The target is a DUF503 domain-containing protein from an unclassified Fusibacter.

Target sequence: MEEDLMTIAVMTVILYTPMCHDLKCKRRIVKSTKDKLSGHFNVSVAECDYHEDYHRALIGIAMIGSDARYLEAKIQTVINFLEKTVTVDFDIVEQTIEKW

Starting antibody Fv, numbered sequentially along each chain: VH: QVQLVQSGAEVKKPGSSVKVSCKASGGSFNVDAVSWVRQAPGQGLEWMGGIFFVRGVANYAQKFQGRVTITADESTSTAYMELSSLRSEDTAVYYCARRLPRGPRVRYLDVWGQGTMVTVSS VL: QSVLTQPPSVSGAPGQRVTISCTGGNSNSEGGNYVHWYQQLPGAAPKLLIYGDDQRPSGVPDRFSGSQSGTSASLAITGLQADDEADYYCQSSDVFKRIMFFGGGTQLTVL

Co-folded model of the target and the binder:
């Protein structure tokens, strides 16, 4: 009923880009992934690690809501979207839901 | 070719702890995630937990939560599993295994260590 | 809690076909997960046999095959050989809980 607390979900995704021979190739894949996520969901997306590695990237995804169950469902929707649209192997490294 | 080499067999007393190591050789960047699986004598395989080397993010089977700690050292391509408050039921072979990163729904273990026998007896 | 159920044992004669079932699994309402299979020969570490329901790693003979229907998975072994006598485990995972789990194992005896 009255949940005044802000709830935050954070998810980190590792992308594997073994076909890339330079950073420009990897960064194009990262940009495409970020653009698809931001275009389809109300989320904040950033490359968080492996900036100098052209064979992998760590992507952070964050979202805010008033309700943890809503954010759990949204995380599942984001994962399903990634499975359908990302053309490289990937996995979910971490996901958390925290009240503020 | 990636190989996982584990530390040697150990004999422990009840109430003590054991720490088993698992070192990847033959390509450190080919091992981003490791799981630990144990097998008591005459029993089946039991997943204990796993870790991503990136950020050292570990997760555990509920049965072992609070007794197991899994860590990794990316610089040496080595994972560790520490099991505390040992009981005789913890007598088992402990395996480490590489999780091949094919996707969140395709999590399988393609390379296995040789196993480490841990015997808990008084 | 997800549970994979396997028969405790199966048997067959040389040259025959056997199947090992693996039923149950992760909640499909939270996204279905693939089933993987491992062979464990006596005294050895487990070895990956089938991944992604039906994919064979390099070096695994095509007489080993996997299939899946609903919440049930199956490992088939044709042309049964004495060297196939081993324990077989199915394995799956839960994406959202980030856990993996094995079936109880099936002891295959070649008569």
């Amino acid at each position: 009923m009255e949940e005044d607390l802000m709830t935050i979900a954070v998810m980190t995704v590792i992308l594997y880009t073994p076909m890339c021979h330079d950073l420009k190739c990897k960064r194009r894949i990262v940009k495409s992934t970020k653009d698809k996520l931001s275009g389809h969901f109300n989320v904040s997306v950033a490359e968080c690690d492996y900036h100098e590695d052209y064979h992998r990237a760590l992507i952070g995804i964050a979202m805010i809501g008033s309700d943890a169950r809503y954010l759990e469902a949204k995380i599942q929707t984001v994962i399903n979207f990634l499975e359908k649209t990302v053309t490289v192997d990937f996995d979910i490294v971490e996901q958390t839901i925290e009240k503020w | 070719q990636v190989q996982l080499v584990q530390s040697g067999a150990e004999v422990k007393k009840p109430g003590s702890s054991v720490k088993v190591s698992c070192k990847a050789s033959g390509g450190s960047f080919n091992v981003d995630a490791v799981s630990w699986v144990r097998q008591a004598p005459g029993q089946g395989l039991e997943w204990m937990g796993g870790i991503f080397f990136v950020r050292g993010v570990a997760n555990y089977a509920q049965k072992f939560q609070g007794r197991v700690t899994i860590t990794a050292d990316e610089s040496t391509s080595t994972a560790y599993m520490e099991l505390s408050s040992l009981r005789s039921e913890d007598t088992a072979v402990y395996y480490c295994a590489r999780r091949l990163p094919r996707g969140p729904r395709v999590r399988y273990l393609d390379v296995w260590g040789q196993g480490t026998m841990v015997t808990v007896s008084s | 809690q997800s549970v994979l159920t396997q028969p405790p044992s199966v048997s067959g004669a040389p040259g025959q076909r056997v199947t090992i079932s693996c039923t149950g699994g992760n909640s499909n309402s939270e996204g279905g997960n693939y089933v993987h299979w491992y062979q464990q020969l006596p005294g050895a570490a487990p070895k990956l046999l089938i991944y992604g329901d039906d994919q064979r790693p390099s070096g695994v003979p095509d007489r080993f095959s996997g299939s899946q229907s609903g919440t049930s998975a199956s490992l088939a072994i044709t042309g049964l050989q004495a060297d196939d006598e081993a324990d077989y485990y199915c394995q799956s995972s839960d994406v959202f809980k980030r856990i993996m789990f094995f079936g109880g194992g099936t002891q295959l005896t070649v008569l």

Every structure and outcome here is a computed prediction, not a measurement.

The first variant is heavy-chain F52T + light-chain S29D + light-chain G31F. Heavy-chain Phe52, in CDR-H2, rests against the target's Asp91, Ile92 and Val93. In CDR-L1, Ser29 grazes target Gln76 and Gly31 has no stable contact. It would seem that these replacements leave predicted affinity lower than that of the starting design, which remains the current lead. No reliable pose emerges. Losing the ring's nonpolar surface is a plausible cause, though either light-chain replacement could contribute.

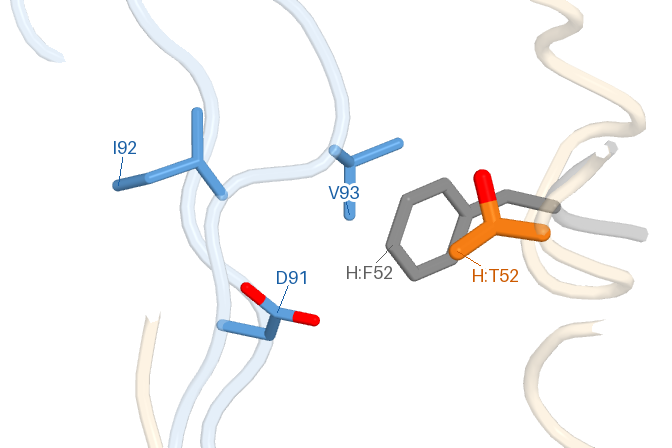
Heavy-chain F52T beside target Asp91, Ile92 and Val93, with the old side chain gray, the new one orange and the target blue. Each close-up shows one of several predicted models, with close polar atoms joined by dashes; the discussion ignores those that don't recur across predictions.

Next is heavy-chain R105N + light-chain F96S. Arg105, in CDR-H3, hydrogen-bonds to Asn80 and forms a salt bridge with Glu83 on a target helix, while Phe96, in CDR-L3, brushes target Gln76 and Gln95. With this pair, predicted binding goes down. Asn105 hydrogen-bonds to target Gln76, Asn80 and Glu83, and Ser96 only skims Gln95. Neutral hydrogen bonds may be a poor substitute for the charge pair, although the lost light-chain ring could also matter.

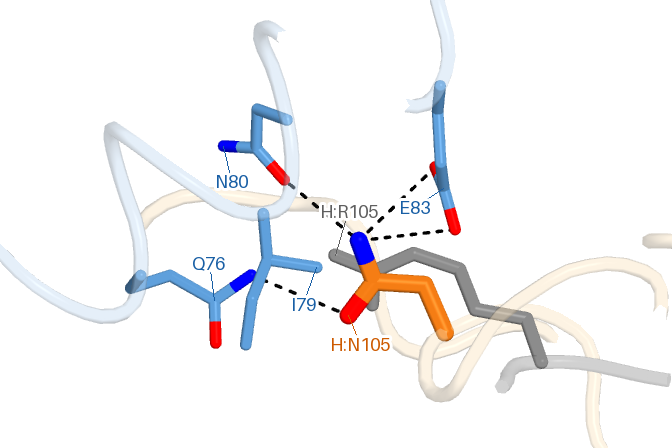
Heavy-chain R105N with target Gln76, Ile79, Asn80 and Glu83.

Heavy-chain R105Y changes that same partner of target Asn80 and Glu83 on its own. The variant is predicted to bind less strongly than the current lead. Tyr105 makes no lasting contact, which suggests that this polar, acidic patch prefers a flexible, positive side chain to a ring.

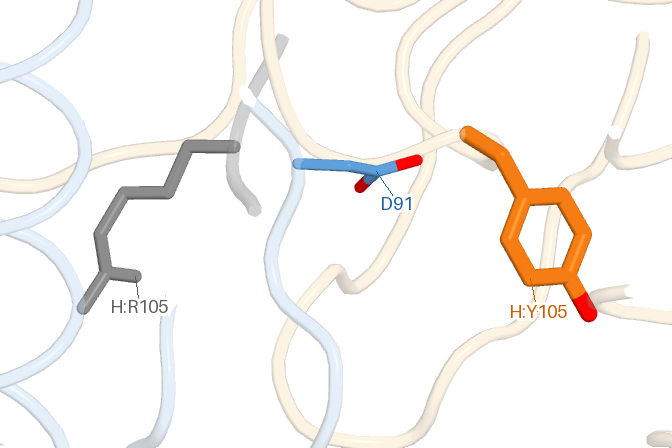
Heavy-chain R105Y with target Asp91, the old binder overlaid on the new pose.

Heavy-chain F29Y adds a hydroxyl to a CDR-H1 residue that has no regular contact with the target. The replacement leaves modelled binding essentially unchanged and is not kept. Tyr29 also stays clear of the target, so the hydroxyl presumably has nothing to offer the interface.

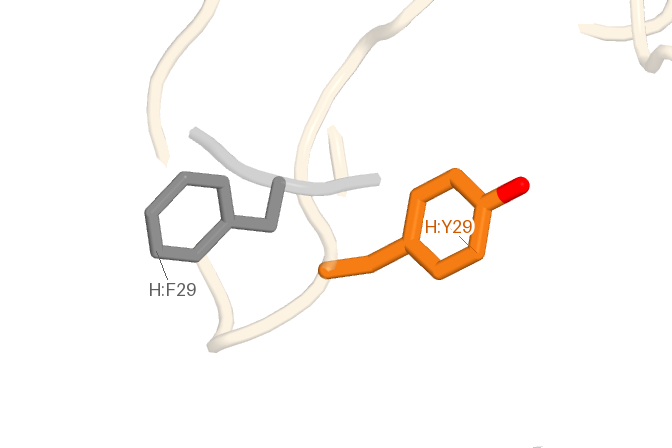
Heavy-chain F29Y, the old binder overlaid on the new pose, with no target residue near enough to draw.

In heavy-chain R107D + light-chain S29T, the CDR-H3 arginine being replaced forms a salt bridge with target Asp91 and a hydrogen bond to the Ile92 backbone. The serine grazes target Gln76. Next to the current lead, this variant is expected to bind about equally well, so the lead stays. Neither new residue holds a contact, while light-chain Arg98 gains packing against target Gln95. Even with a charge reversal, the salt bridge appears dispensable here.

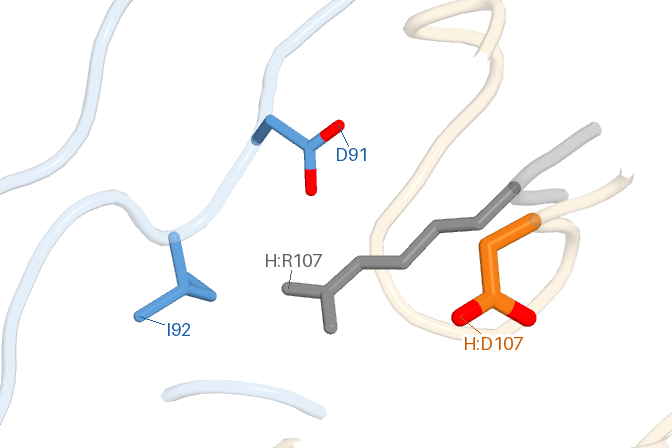
Heavy-chain R107D with target Asp91 and Ile92.

Heavy-chain F52D + R107L replaces both the ring lying along target residues 91 to 93 and the arginine paired with Asp91. It would seem that this leaves computed affinity far lower. The model cannot place the binder with confidence. Since losing Arg107 was just tolerated, suspicion falls on Asp52, which would put a negative charge beside the target's Asp91 and nonpolar Val93.

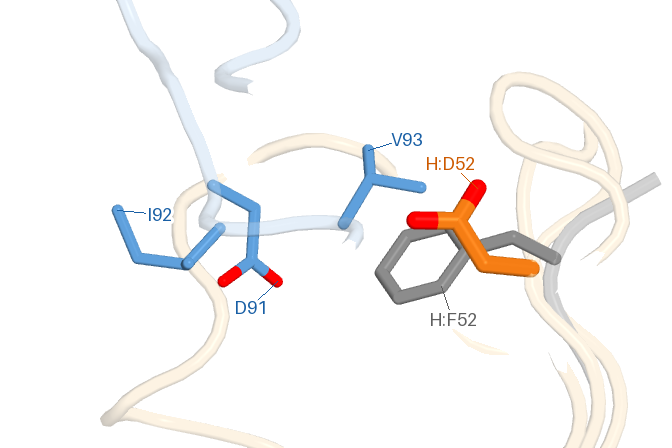
Heavy-chain F52D with target Asp91, Ile92 and Val93, the variant overlaid on the earlier design's pose.

The next variant is heavy-chain P104A + light-chain S29I + light-chain E30G. Pro104, in CDR-H3, nestles against target Ile79, Phe90 and Ile92, whereas both light-chain residues merely skim Gln76. Predicted binding stays about where it was, and the lead is unchanged. Ala104 lightly touches target Glu83, Phe90, Asp91 and Ile92, the light-chain contacts fade, and heavy-chain Arg55 picks up target Leu58. A small nonpolar residue is apparently enough at 104.

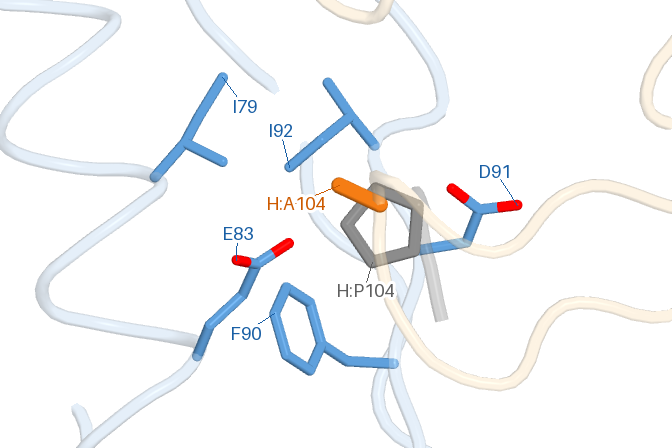
Heavy-chain P104A with target Ile79, Glu83, Phe90, Asp91 and Ile92.

Heavy-chain F52L swaps the ring on target Asp91, Ile92 and Val93 for an aliphatic side chain. In the model, the variant binds about as strongly as the current lead, and it is not carried forward. Leu52 keeps Asp91 and Val93 but lets go of Ile92, and heavy-chain Arg55 again reaches target Leu58. Hydrophobic bulk probably matters more here than aromaticity.

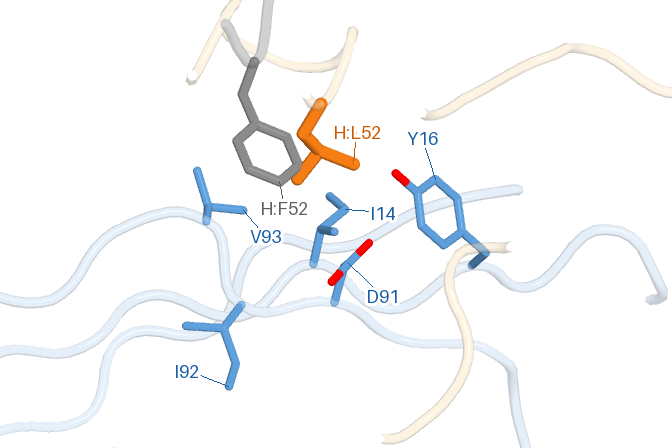
Heavy-chain F52L with target Ile14, Tyr16, Asp91, Ile92 and Val93.

Now comes heavy-chain D32S + light-chain F96Y. Asp32, in CDR-H1, hydrogen-bonds to target Tyr16 and forms a salt bridge with Arg56, and Phe96 brushes target Gln76 and Gln95. The pair weakens predicted binding. Ser32 retains the bond to Tyr16, and Tyr96 meets target Glu72 and Ile97, with a backbone hydrogen bond to Gln95. However, the Arg56 pairing disappears, as do the heavy chain's Arg107 salt bridge and Phe52's contact with Ile92. Together these losses may outweigh the gains, but neither replacement can be singled out.

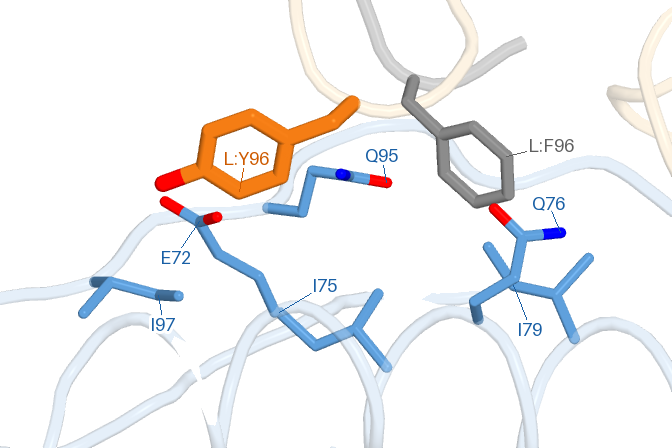
Light-chain F96Y with target Glu72, Ile75, Gln76, Ile79, Gln95 and Ile97.

Heavy-chain R107F puts a ring in place of the arginine that holds target Asp91 and the Ile92 backbone. Next to the current lead, this variant is predicted to bind better, and it becomes the new lead. Phe107 simply leans on Asp91. Elsewhere in the heavy chain, Val54 gains target Leu58, Arg55 hydrogen-bonds to the Cys48 backbone and framework Glu74 to Tyr50, while Phe52 and Pro104 release Ile92. The benefit may come from this resettling more than from the ring's own contact.

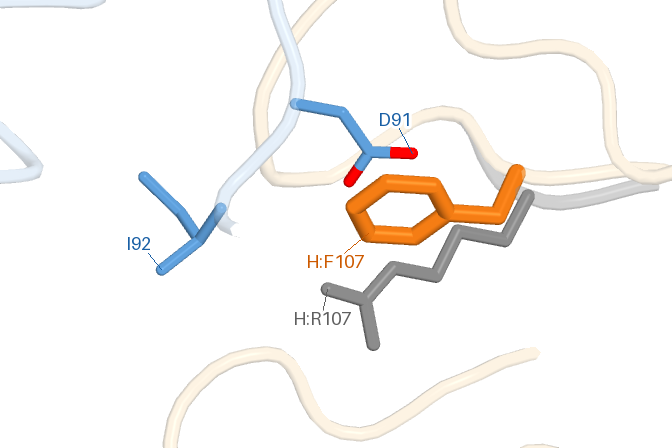
Heavy-chain R107F with target Asp91 and Ile92.

Heavy-chain G103S adds a side chain to a CDR-H3 glycine that, in this lead, only grazes target Phe90. It would seem that modelled affinity ends up lower. Ser103 sits loosely by target Glu83 and Phe90. Heavy-chain Phe52 and Pro104 regain Ile92, but Pro101 loses Phe90 and Pro104 loses Glu83. In this version of the loop, serine may disturb its neighbors without earning a firm bond.

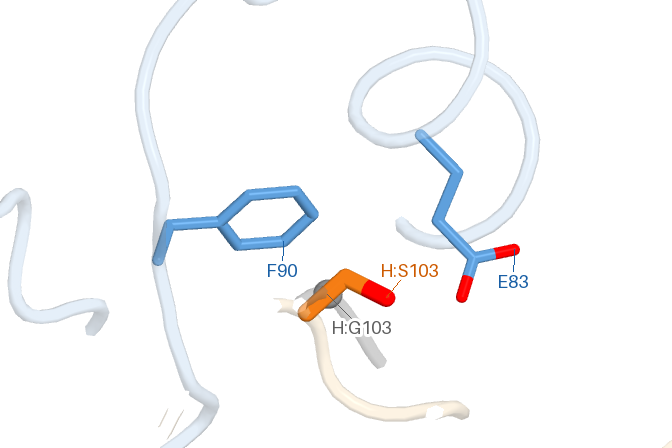
Heavy-chain G103S with target Glu83 and Phe90.

Heavy-chain P104R + light-chain R98I alters both CDR3 loops. Pro104 now lies against target Ile79, Glu83 and Phe90, and Arg98 hydrogen-bonds to the backbone of target Ile92 and Val93 while touching Gln95. With these replacements, predicted binding drops sharply. Arg104 bonds instead to the backbone of target Glu83 and Val86, Ile98 rests on Glu94, and heavy-chain Asp32, Val54 and Arg55 lose contacts. A long, charged residue likely fits the proline's largely nonpolar site badly, and isoleucine's side chain cannot donate hydrogen bonds, so either could be responsible.

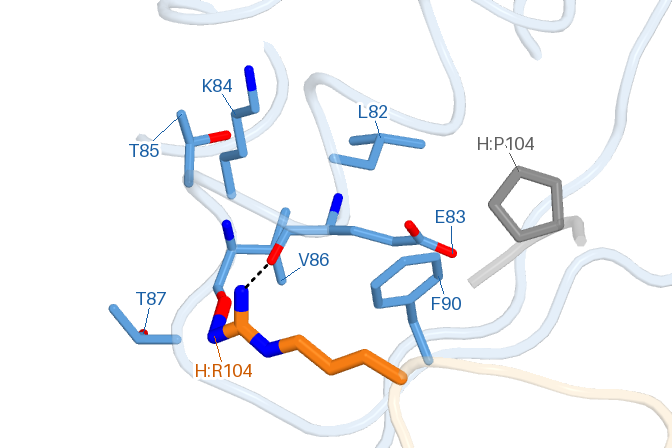
Heavy-chain P104R with target residues Leu82 to Thr87 and Phe90, the old binder overlaid on the new pose.

Heavy-chain V54Y enlarges a CDR-H2 residue tucked among target Asp49, Tyr50, Leu58 and Val93. The variant is computed to bind less strongly than the current lead. Tyr54 adds a hydrogen bond to Asp49 but leaves Val93. Heavy-chain Arg55 loses its bonds to Cys48 and Asp49, and Asp32 stops packing against Tyr16. The bigger ring seems to gain its bond at its neighbors' expense.

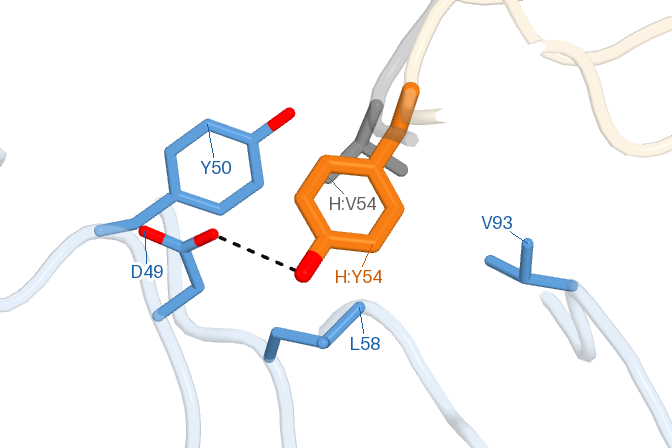
Heavy-chain V54Y with target Asp49, Tyr50, Leu58 and Val93.

Heavy-chain N30V + R55K + R105S touches all the heavy-chain CDRs. Asn30 skims target Arg56, Arg55 holds the Cys48 backbone and pairs with Asp49, and Arg105 engages Asn80 and Glu83. The combination greatly weakens predicted binding. There is no dependable pose to inspect. Removing Arg105 fits the earlier losses at that position, and lysine may not reproduce Arg55's hydrogen bonding.

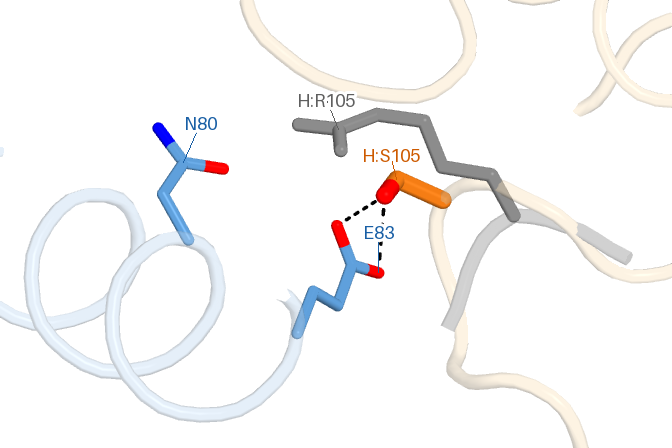
Heavy-chain R105S with target Asn80 and Glu83.

Heavy-chain F52V + V54A + R55S shrinks much of CDR-H2. Phe52 covers target Asp91 and Val93, Val54 meets Asp49, Tyr50, Leu58 and Val93, and Arg55 bonds to Cys48 and Asp49. Next to the current lead, this variant is expected to bind far worse. Again the pose is uncertain. The loop probably loses too much packing surface and charge at once.

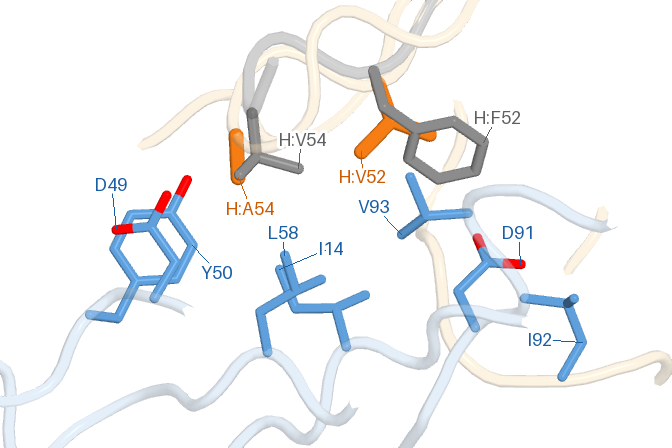
Heavy-chain V54A and F52V with target Ile14, Asp49, Tyr50, Leu58 and Asp91 to Val93, the variant overlaid on the earlier design's pose.

Next is heavy-chain P101A + heavy-chain F107R + light-chain F96L. Pro101, in CDR-H3, contacts target Tyr16, Phe90 and Asp91, Phe107 leans on Asp91, and Phe96 now lies against Gln76 and Ile79. It would seem that these replacements leave predicted affinity higher, and all are carried forward. Ala101 keeps only Asp91, Arg107 restores its salt bridge, and Leu96 makes just glancing contacts. Heavy-chain Asp32 and Arg99 gain hydrogen bonds to target Tyr16 and Phe52 recovers Ile92, although Asp32 loses Arg56, Val54 loses Val93 and Pro104 loses Ile79. Removing the proline may let CDR-H3 settle differently, but the credit belongs to the set.

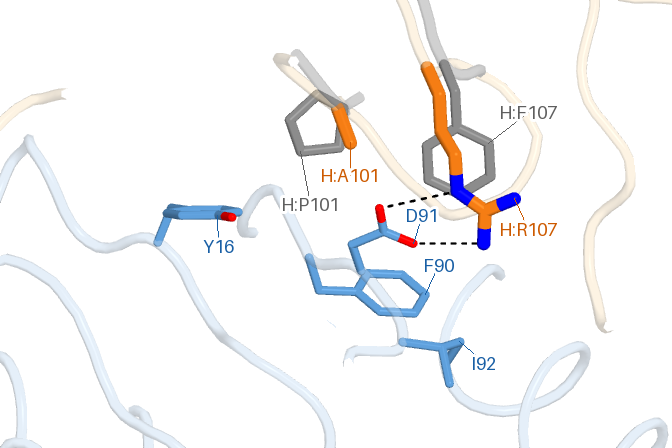
Heavy-chain P101A and F107R with target Tyr16, Phe90, Asp91 and Ile92.

Heavy-chain L100P + light-chain Q55K changes residues in CDR-H3 and CDR-L2 that have no steady hold on the target. Modelled binding falls steeply. Neither new residue engages the target, but contacts shift around them: heavy-chain Arg99 loses its bond to Tyr16 and its packing on Asp91, and Val54 gains Ile14 while losing Asp49. Proline restricts the backbone, so it may distort CDR-H3, though the lysine's role is untested.

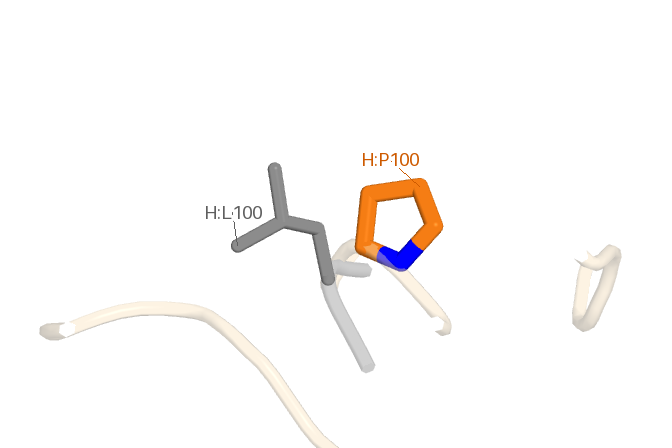
Heavy-chain L100P, with no target residue near enough to draw.

Heavy-chain G56S + G103S replaces two glycines. Gly56, in CDR-H2, has no stable target contact, and Gly103 now forms a backbone-to-backbone hydrogen bond with target Phe90. The variant is predicted to bind more strongly than the current lead and takes its place. Ser56 stays off the target. Ser103 keeps the backbone bond, packs against Glu83 and Phe90, and hydrogen-bonds to Glu83. Heavy-chain Val54 regains Val93 and Pro104 picks up Ile79 and Asp91, while Arg99 stops packing on Asp91. G103S alone was unfavorable earlier, so the revised loop may position it better, or Ser56 may help indirectly.

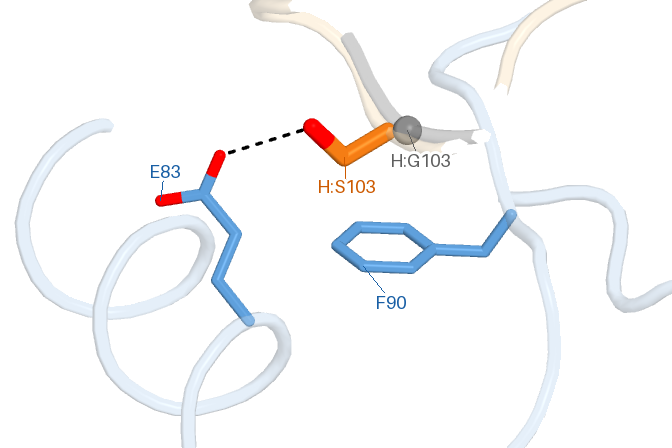
Heavy-chain G103S with target Glu83 and Phe90.

This is the best design overall, with a confidently modelled interface and far stronger predicted binding than the start. It carries heavy-chain G56S + P101A + G103S and light-chain F96L.

Final sequence: VH: QVQLVQSGAEVKKPGSSVKVSCKASGGSFNVDAVSWVRQAPGQGLEWMGGIFFVRSVANYAQKFQGRVTITADESTSTAYMELSSLRSEDTAVYYCARRLARSPRVRYLDVWGQGTMVTVSS VL: QSVLTQPPSVSGAPGQRVTISCTGGNSNSEGGNYVHWYQQLPGAAPKLLIYGDDQRPSGVPDRFSGSQSGTSASLAITGLQADDEADYYCQSSDVLKRIMFFGGGTQLTVL

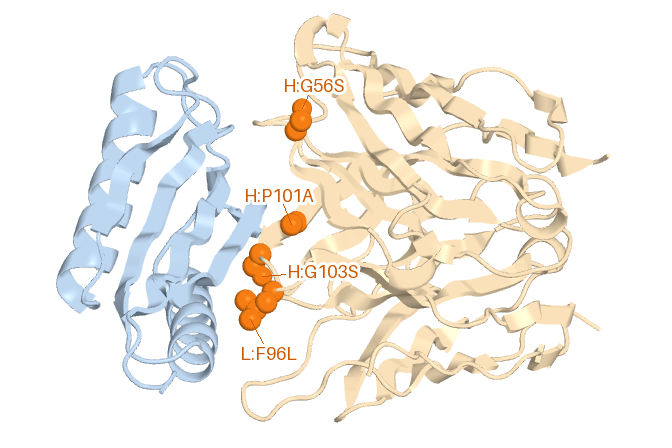
The final complex, with the target pale blue, the binder pale orange and side chains that differ from the start as orange spheres.

The predictions favor a binder that covers the target's Phe90 to Val93 strand and grips the acidic residues around it. In CDR-H2, that means a large hydrophobe at 52, a compact one at 54, and Arg55 facing target Asp49. In CDR-H3, it means a small nonpolar residue at 104 against target Ile79 and Phe90, and Arg105 reaching Asn80 and Glu83. Heavy-chain Asp32 at target Tyr16, Arg99 at Asp91 and light-chain Arg98 along the Val93 backbone round out the modelled interface. Heavy-chain 107 is more forgiving, accepting arginine or phenylalanine, while serine at 103 is favored only in the company of other replacements.

They disfavor losing heavy-chain Arg105 or putting tyrosine at 54. On less direct evidence from combined replacements, they also argue against small or acidic residues at heavy-chain 52, arginine at 104 and proline at 100.